Researcher: The target is a RelE/StbE family addiction module toxin from Lancefieldella rimae, and the site spans helices and neighbouring strands on its surface.

The target sequence is: MTYEIRFTKTARRQIHEITFYLKKLGPAAANRFLENLRNQIKLLESGVIDYGKSHIKELAAVDIHSCLAGKYVLLYRVLDGTIVILSVFHGSQDYAKLFRESPCGV

The starting minibinder, our first template, is: QEREDEEEEAAEDAEDDDAEELSELQEYVQRYIRRMKASQEEEARRLQRAVKRAKEAYRKKKRASFAAGIFEILQLLVNLESQ

Co-folded model of the target and the binder:
């Protein structure tokens, strides 16, 4: 089964912010982020890999899934036939807390 | 029936966000191209083709291809702005 992939406005903003932040560190880091992101989106679209709900209890309790794009965590919800990317955080961030406190959180 | 309605509404909202993102990126790319030197015509053509591909993916409602197209435009800009 293949999925339609959509991004919230918050996730789009985060991707842009991360990209241009990483560019200041060097183009290689930004390119790696975008390539990892693209590859992970293809995997999600294909439906071949079933990433379970987040390992973080608070996120799993509200049906939030997570997966990695390199060092970054994609938080997403699965709707019937569609995956909605809600937010993107660096894996070192307390993204459960940041997600709870953000406008796109539950 | 309720589930189908929710999926339709969510799809329409995401499509609006896609169009907004594409429009903003198009404007940025056009401003960037206007500042490019004449010796960078091939790079400008790559940017223009990448925008065209993203527009086509949007029009065909191929959402994963659209996202990949957006990422390609960002990669090209990163590379060019880092020169």
């Amino acid at each position: 089964m293949t999925y339609e992939i959509r991004f919230t406005k918050t996730a789009r903003r985060q991707i842009h912010e991360i990209t241009f932040y990483l560019k200041k560190l060097g183009p290689a880091a930004a390119n790696r982020f975008l390539e990892n992101l693209r590859n992970q989106i293809k995997l999600l679209e294909s439906g071949v890999i079933d990433y379970g709900k987040s390992h973080i209890k608070e996120l799993a309790a509200v049906d939030i899934h997570s997966c990695l794009a390199g060092k970054y965590v994609l938080l997403y919800r699965v709707l019937d036939g569609t995956i909605v990317i809600l937010s993107v955080f660096h894996g070192s961030q307390d993204y459960a807390k940041l997600f709870r406190e953000s406008p796109c959180g539950v | 029936q309720e589930r189908e309605d929710e999926e339709e509404e969510a799809a329409e909202d995401a499509e609006d966000d896609d169009a907004e993102e594409l429009s903003e990126l198009q404007e940025y790319v056009q401003r960037y191209i206007r500042r490019m030197k004449a010796s960078q015509e091939e790079e400008a053509r790559r940017l223009q083709r990448a925008v065209k591909r993203a527009k086509e993916a949007y029009r065909k409602k191929k959402r994963a291809s659209f996202a990949a197209g957006i990422f390609e435009i960002l990669q090209l800009l990163v590379n060019l702005e880092s020169q």

Modeller: None of these binders has been made or assayed, so all structures and outcomes are computed. Each variant is compared with the template, the best design so far.

Researcher: What does E7L/F71L do to the binder?

Modeller: It is predicted to be deleterious, so the template stays. Binder helix 1 loses a charge and helix 3 an aromatic ring, but neither design docks reliably, leaving no contacts to explain the result.

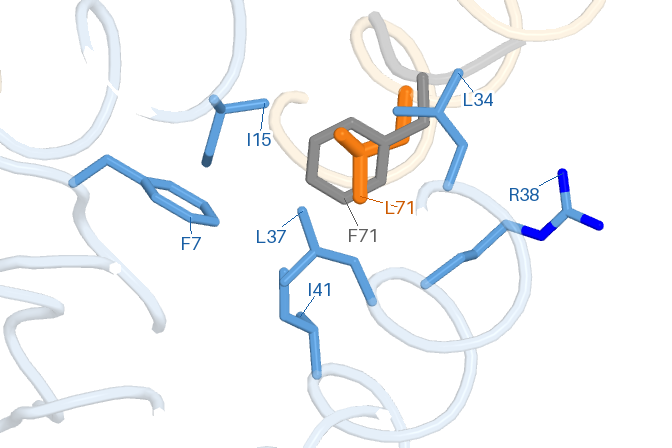
F71L near target Phe7, Ile15 and Leu37, with the old side chain gray, the new one orange and target residues blue. In every panel, a dashed line is a polar contact in that particular model; a bond that most other predictions lack is treated as absent in the text.

Researcher: And A11D/S39L/K55E?

Modeller: The modelled interaction gets weaker, and the mutations are dropped. Binder helices 1 and 2 become more acidic and a loop gains a leucine, still without a defined placement on the target.

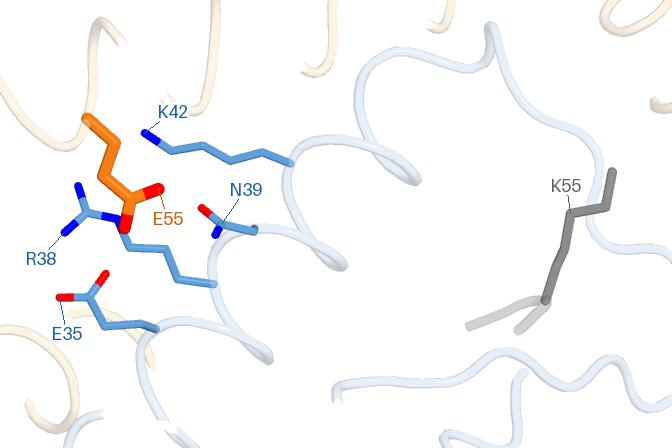
K55E near target Glu35, Arg38 and Lys42, with the old binder overlaid on the new pose.

Researcher: What about K61V/N79F/E81R?

Modeller: A predicted loss, so the starting design remains. Hydrophobic side chains enter a binder loop and helix 3, and a charge on that helix is reversed. The binding geometry stays too uncertain to suggest a cause.

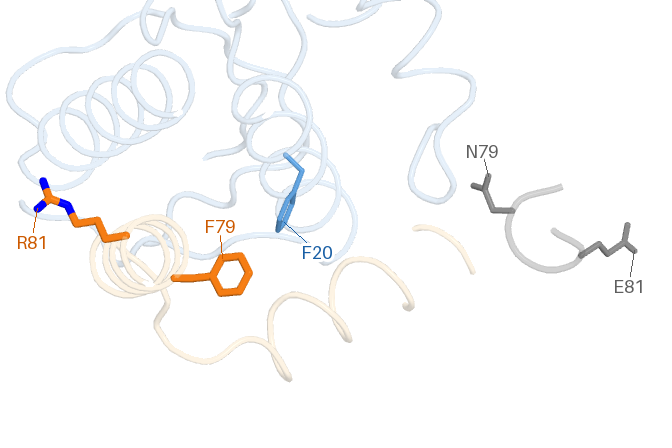
E81R and N79F near target Phe20, with the old binder overlaid on the new pose.

Researcher: How does E7D/E21L/A67R/V78W fare?

Modeller: It is predicted to destabilize the complex and is set aside. Binder helix 1 has one acid shortened and another removed, while helix 3 gains bulky side chains. Again there is no dependable interface to interpret.

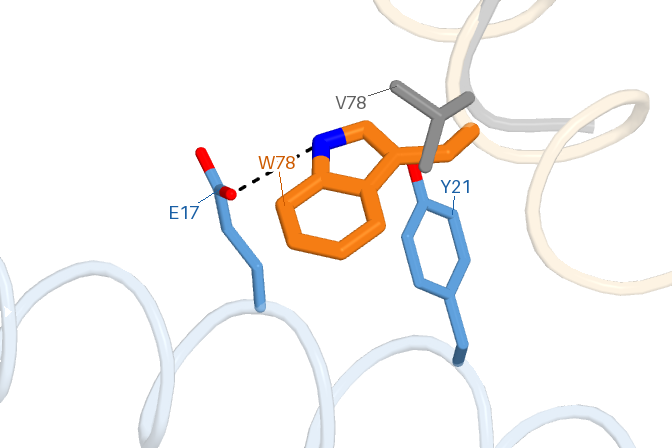
V78W near target Glu17 and Tyr21, with the old binder overlaid on the new pose.

Researcher: What happens with A11D/A64T/A68Q?

Modeller: The modelled interaction gets stronger, and this becomes the template. The binder now has a defined position. On its helix 1, Asp11 lies against target Arg6 and forms a salt bridge with it. On helix 3, Thr64 hydrogen-bonds to the backbone of target Ile5 and touches Ile5 and Glu45, while binder Gln68 rests on target Arg38, hydrogen-bonding to both its side chain and backbone.

Alanine side chains cannot make these polar contacts, which plausibly fix the orientation. No mutation is isolated, though, and A11D also appears in an earlier losing variant.

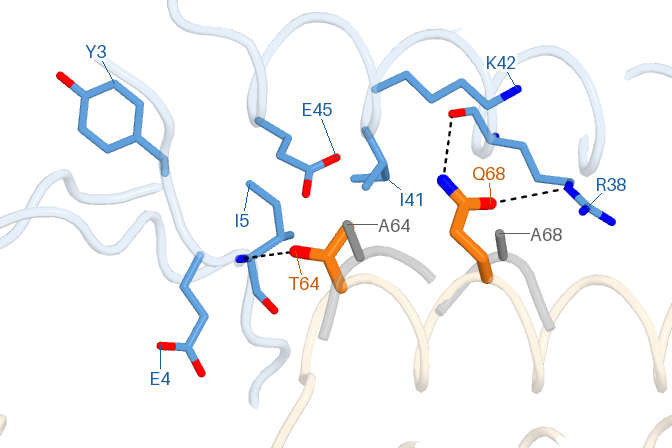
A64T and A68Q with target Ile5, Arg38 and Glu45.

Researcher: What does D13Q/L74M do from there?

Modeller: It brings a large predicted gain and is carried forward. On binder helix 3, Leu74 touches only target Leu34, whereas Met74 also reaches His16 and Thr19. Methionine's longer, flexible chain may fit better between these helical residues. Binder position 13, on helix 1, has no lasting contact either way, though it could contribute indirectly. Elsewhere, the backbone of binder Arg63 gains a hydrogen bond to target Glu4, while binder Asp11 and Glu21 lose their packing against target Arg6 and His16, respectively.

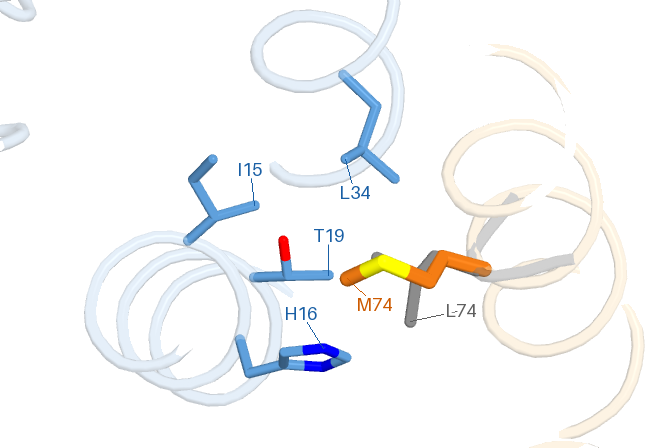
L74M among target Ile15, His16, Thr19 and Leu34.

Researcher: And A14G/E15R, both on helix 1?

Modeller: That pair is predicted to be deleterious and is not kept. Binder Ala14 rests against target Arg6, but Gly14 only grazes target Arg12, and the backbone bond from binder Arg63 disappears. Binder position 15 has no stable partner before or after. Glycine may loosen the helix, or the added positive charge may suit this basic region poorly.

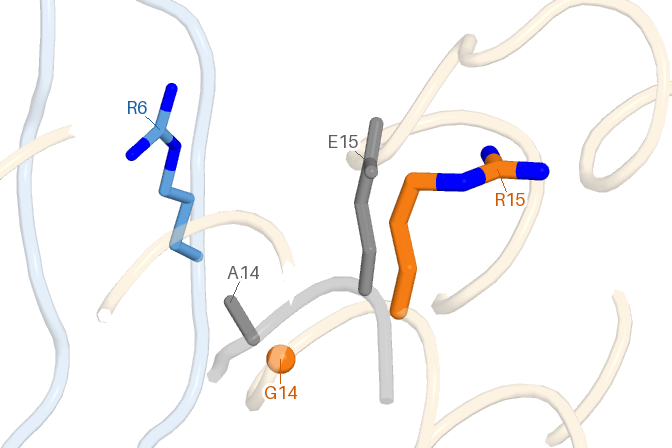
A14G and E15R beside target Arg6.

Researcher: How about E21N/F71K/V78T?

Modeller: The modelled interaction gets far weaker, with no reliable docking, so the template stands. In that template, binder Glu21 pairs with target Arg12 and hydrogen-bonds to His16, and binder Val78 touches target Pro27 and Ala30. Binder Phe71 sits against target Phe7, Ile15, Leu37 and Arg38. Putting lysine into that largely hydrophobic patch, beside an arginine, is probably costly, as may be removing the acid at position 21.

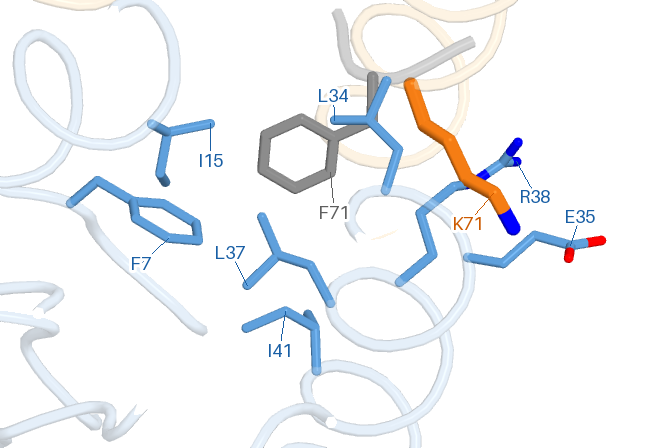
F71K near target Phe7, Ile15, Leu37 and Arg38, with the variant overlaid on the template's pose.

Researcher: What comes of E7L/R63A/V78I/E81D?

Modeller: It is predicted to stabilize the complex and becomes the template. On binder helix 3, Arg63 lies close to target Arg6, so alanine plausibly relieves repulsion. Ala63 still touches Arg6 and keeps the backbone bond to target Glu4, though it no longer packs against that residue. Binder Ile78 retains the contacts with target Pro27 and Ala30, binder Asp81 preserves the salt bridge to target Lys23, and position 7 has no consistent contact. Binder Thr64 gains a backbone bond to Glu4, while binder Ala14 and Glu21 lose packing against target Arg6 and Arg12. The credit cannot be divided among the mutations.

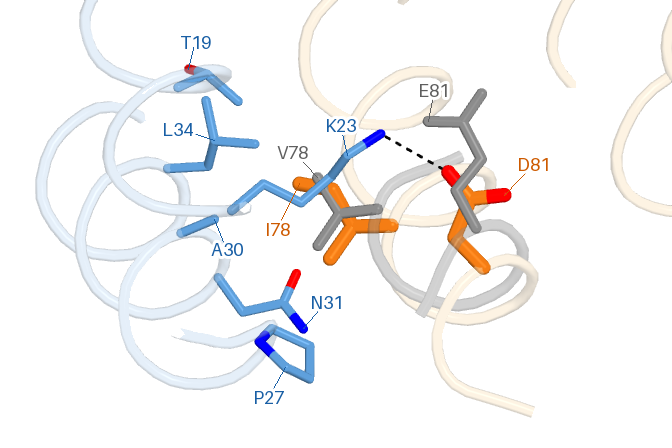
V78I and E81D near target Lys23, Pro27 and Ala30.

Researcher: And Q68D/I78T?

Modeller: This is predicted to be about neutral, so the template is unchanged. Binder Asp68 trades glutamine's hydrogen bonds and packing for salt bridges with target Arg38 and Lys42. Binder Thr78 keeps target Pro27 but touches Asn31 instead of Ala30. New packing also appears against target Ile41 and Arg38. The exchanges may be equivalent, or their effects may cancel.

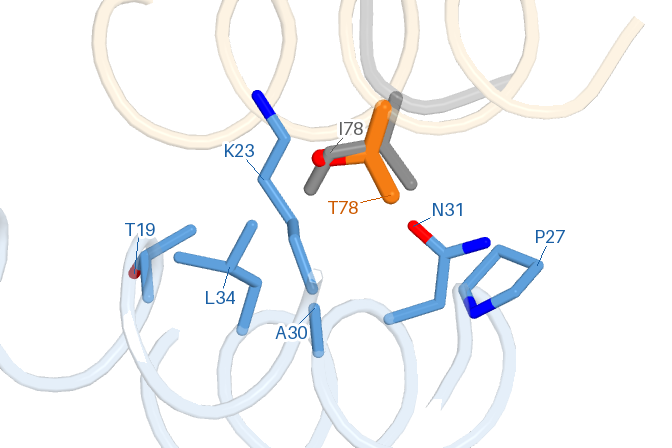
I78T near target Pro27, Ala30 and Asn31.

Researcher: What about A10V/A14G?

Modeller: A predicted gain, and both mutations enter the template. On binder helix 1, Ala10 has no lasting contact, but the larger Val10 reaches Leu79 and Val84 on the target's strands. Binder Gly14 brushes target Arg6 and Arg12, where alanine only brushes Arg6. Salt bridges appear from binder Glu6, Asp18 and Glu20 to target Arg77, Arg6 and Lys9, respectively. Valine's hydrophobic contact may help seat the helix, while A14G, present in both a loss and a gain, has no clear effect of its own.

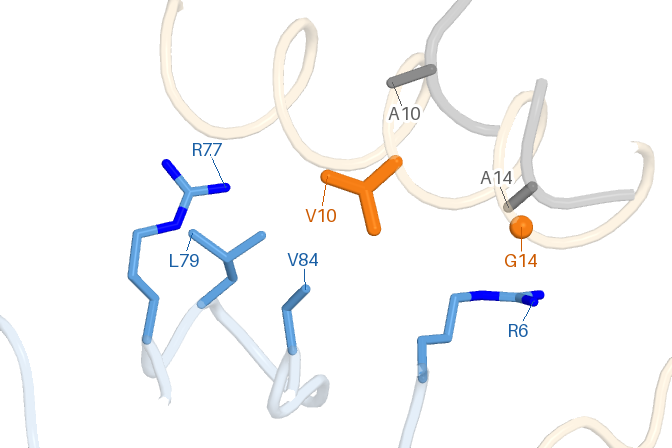
A10V and A14G with target Arg6, Arg77, Leu79 and Val84.

Researcher: How does R35E/E72L/N79D compare?

Modeller: It is predicted to destabilize the complex severely, leaving no trustworthy placement, and is discarded. In the template, binder Asn79 hydrogen-bonds to target Asn31, binder Glu72 grazes target Arg38, and binder Arg35 has no steady partner. Aspartate lacks asparagine's side-chain hydrogen-bond donor, and leucine removes an acid near an arginine; either could matter.

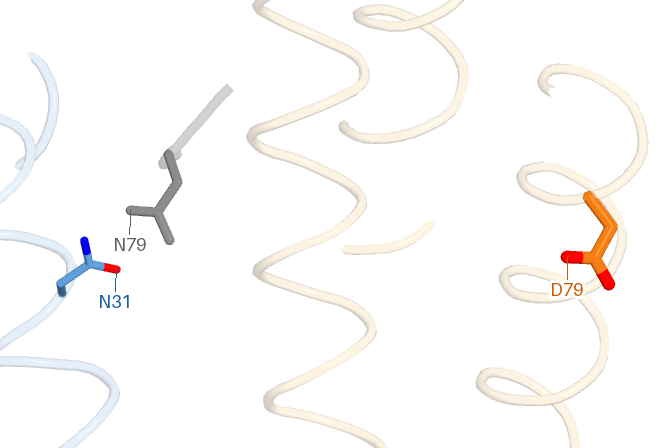
N79D beside target Asn31, with the variant overlaid on the template's pose.

Researcher: And R34A/K61R?

Modeller: A large predicted loss, with docking now uncertain, so the template holds. Binder Arg34, on helix 1, has no persistent target contact, and loop residue Lys61 only skims target Glu4. The contacts do not explain this result.

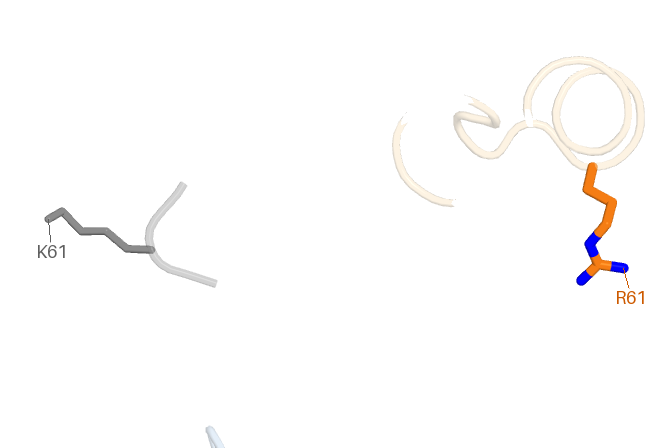
K61R overlaid on the template's pose, with no target residue close enough to draw.

Researcher: What does F71L/E72L/N79D give?

Modeller: The modelled interaction gets much weaker, and the variant, lacking a settled position, is dropped. Leucine may fill the space beside target Phe7 and Ile15 less well than binder Phe71. However, E72L/N79D also occurs in a large loss with that ring intact, so the cause is unresolved.

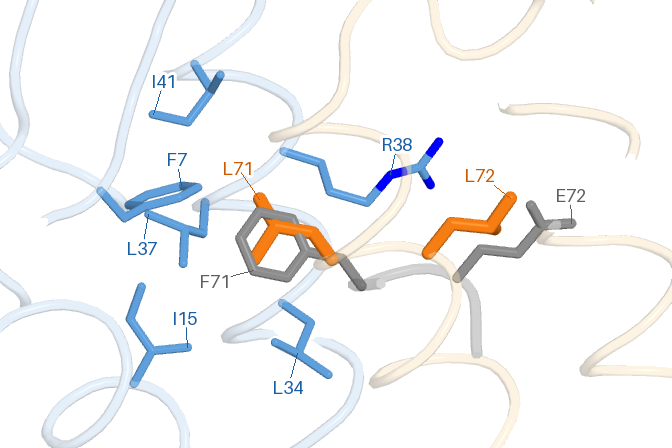
F71L and E72L near target Phe7, Ile15, Leu37 and Arg38.

Researcher: And E9Q/F71L?

Modeller: It is predicted to be strongly deleterious, again without reliable docking, and is not retained. Binder Glu9, on helix 1, has no regular target contact, which points toward the missing Phe71 ring, although an effect of the lost charge remains possible.

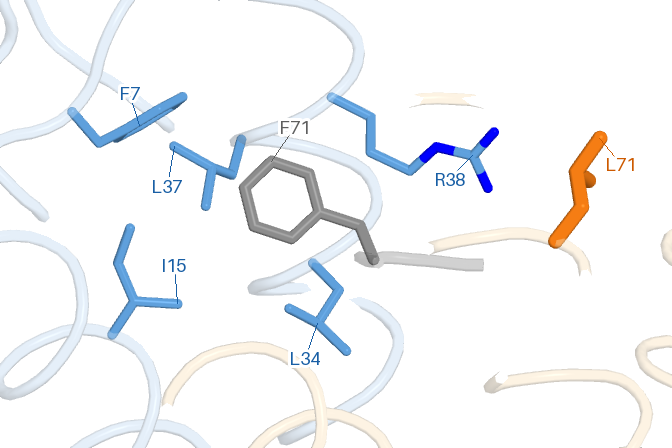
F71L near target Phe7, Ile15 and Leu37, with the variant overlaid on the template's pose.

Researcher: What about L7W/T64L/Q75M/I78L?

Modeller: The predicted loss is large and the placement uncertain, so the template stays. There, binder Leu7 now lies against target Leu79 and Thr82, where tryptophan may be too bulky. T64L removes the hydroxyl suited to bonding with the backbone of target Ile5. Binder Gln75 touches target Leu34 and hydrogen-bonds to Arg38, a bond methionine would replace poorly. I78L changes the branching against target Pro27 and Ala30. Any of these could contribute.

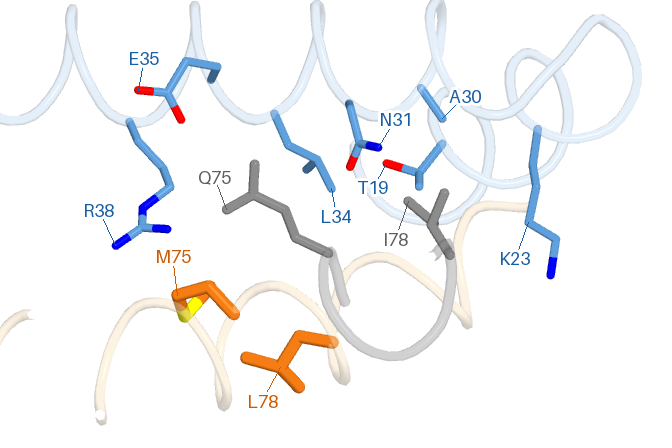
I78L and Q75M near target Ala30, Leu34 and Arg38, with the variant overlaid on the template's pose.

Researcher: How does Y28R/F71L fare?

Modeller: It is predicted to destabilize the complex greatly and is rejected. Binder Leu71 keeps target Leu37 and Arg38 but misses Phe7 and Ile15, suggesting that the ring's reach matters. On binder helix 1, Tyr28 has no stable contact, whereas Arg28 brings positive charge near target Lys23, probably causing repulsion. Binder Gln68 gains contact with target Ile41, but binder Val10 loses target Leu79, and binder Asp18 its bridge to target Arg6.

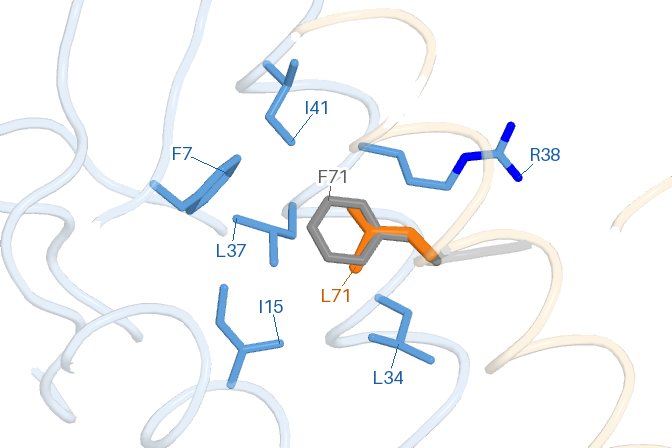
F71L among target Phe7, Ile15, Leu37 and Arg38.

Researcher: And E24G/R53A/E72L/S82A?

Modeller: The modelled interaction gets far weaker, with no dependable arrangement, so these are dropped. Binder Glu24 and Arg53, on helices 1 and 2, lack lasting target contacts, though glycine could weaken its helix. Binder Ser82, which touches target Pro27, loses its hydroxyl. E72L again removes the acid near target Arg38, making it a suspect, but it is never isolated.

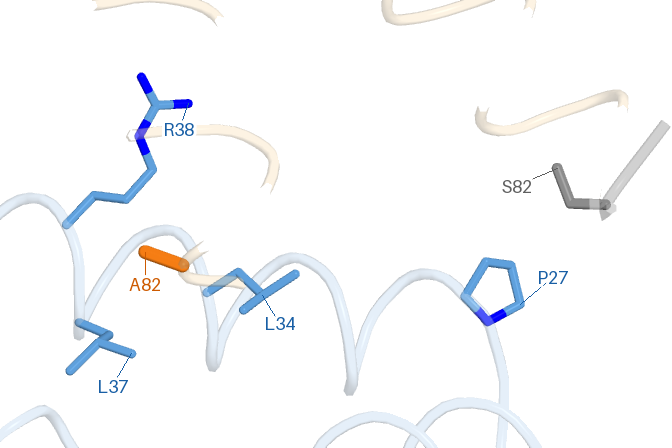
S82A with target Pro27 and Leu34, with the variant overlaid on the template's pose.

Researcher: Which design is best overall?

Modeller: The template carrying E7L/A10V/A11D/D13Q/A14G/R63A/A64T/A68Q/L74M/V78I/E81D, which has a confidently modelled interface and a large predicted gain over the start.

Its sequence is: QEREDELEEVDEQGEDDDAEELSELQEYVQRYIRRMKASQEEEARRLQRAVKRAKEAYRKKKATSFAQGIFEIMQLLINLDSQ

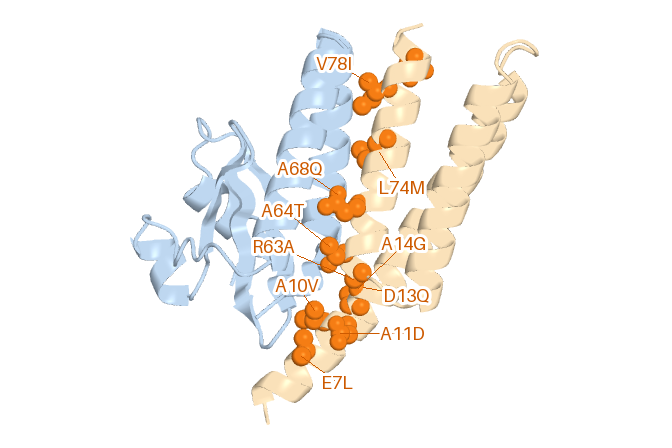
The final complex, with the target pale blue, the binder pale orange and side chains that differ from the start as orange spheres.

Researcher: What does this target want from a binder?

Modeller: The predictions favor a hydrophobic centre on binder helix 3: an aromatic ring at 71 against target Phe7, Ile15 and Leu37, a flexible methionine at 74 reaching target His16, Thr19 and Leu34, and a beta-branched residue at 78 beside target Pro27. Around it, they favor hydrogen-bonding side chains at binder positions 64, 75 and 79, glutamine or possibly aspartate at 68, a small uncharged residue at 63, and an acid at 81 for target Lys23.

On binder helix 1, they favor aliphatic residues at 7 and 10 against the target's strands, with acids at 6, 11, 17, 18, 20 and 21 facing target Arg77, Arg6, Lys9 and Arg12.

Although the mutations always come in groups, the predictions argue against shrinking or charging binder Phe71, replacing its polar neighbours at 64, 72 and 75 with hydrophobic residues, and placing positive charge near the target's basic side chains.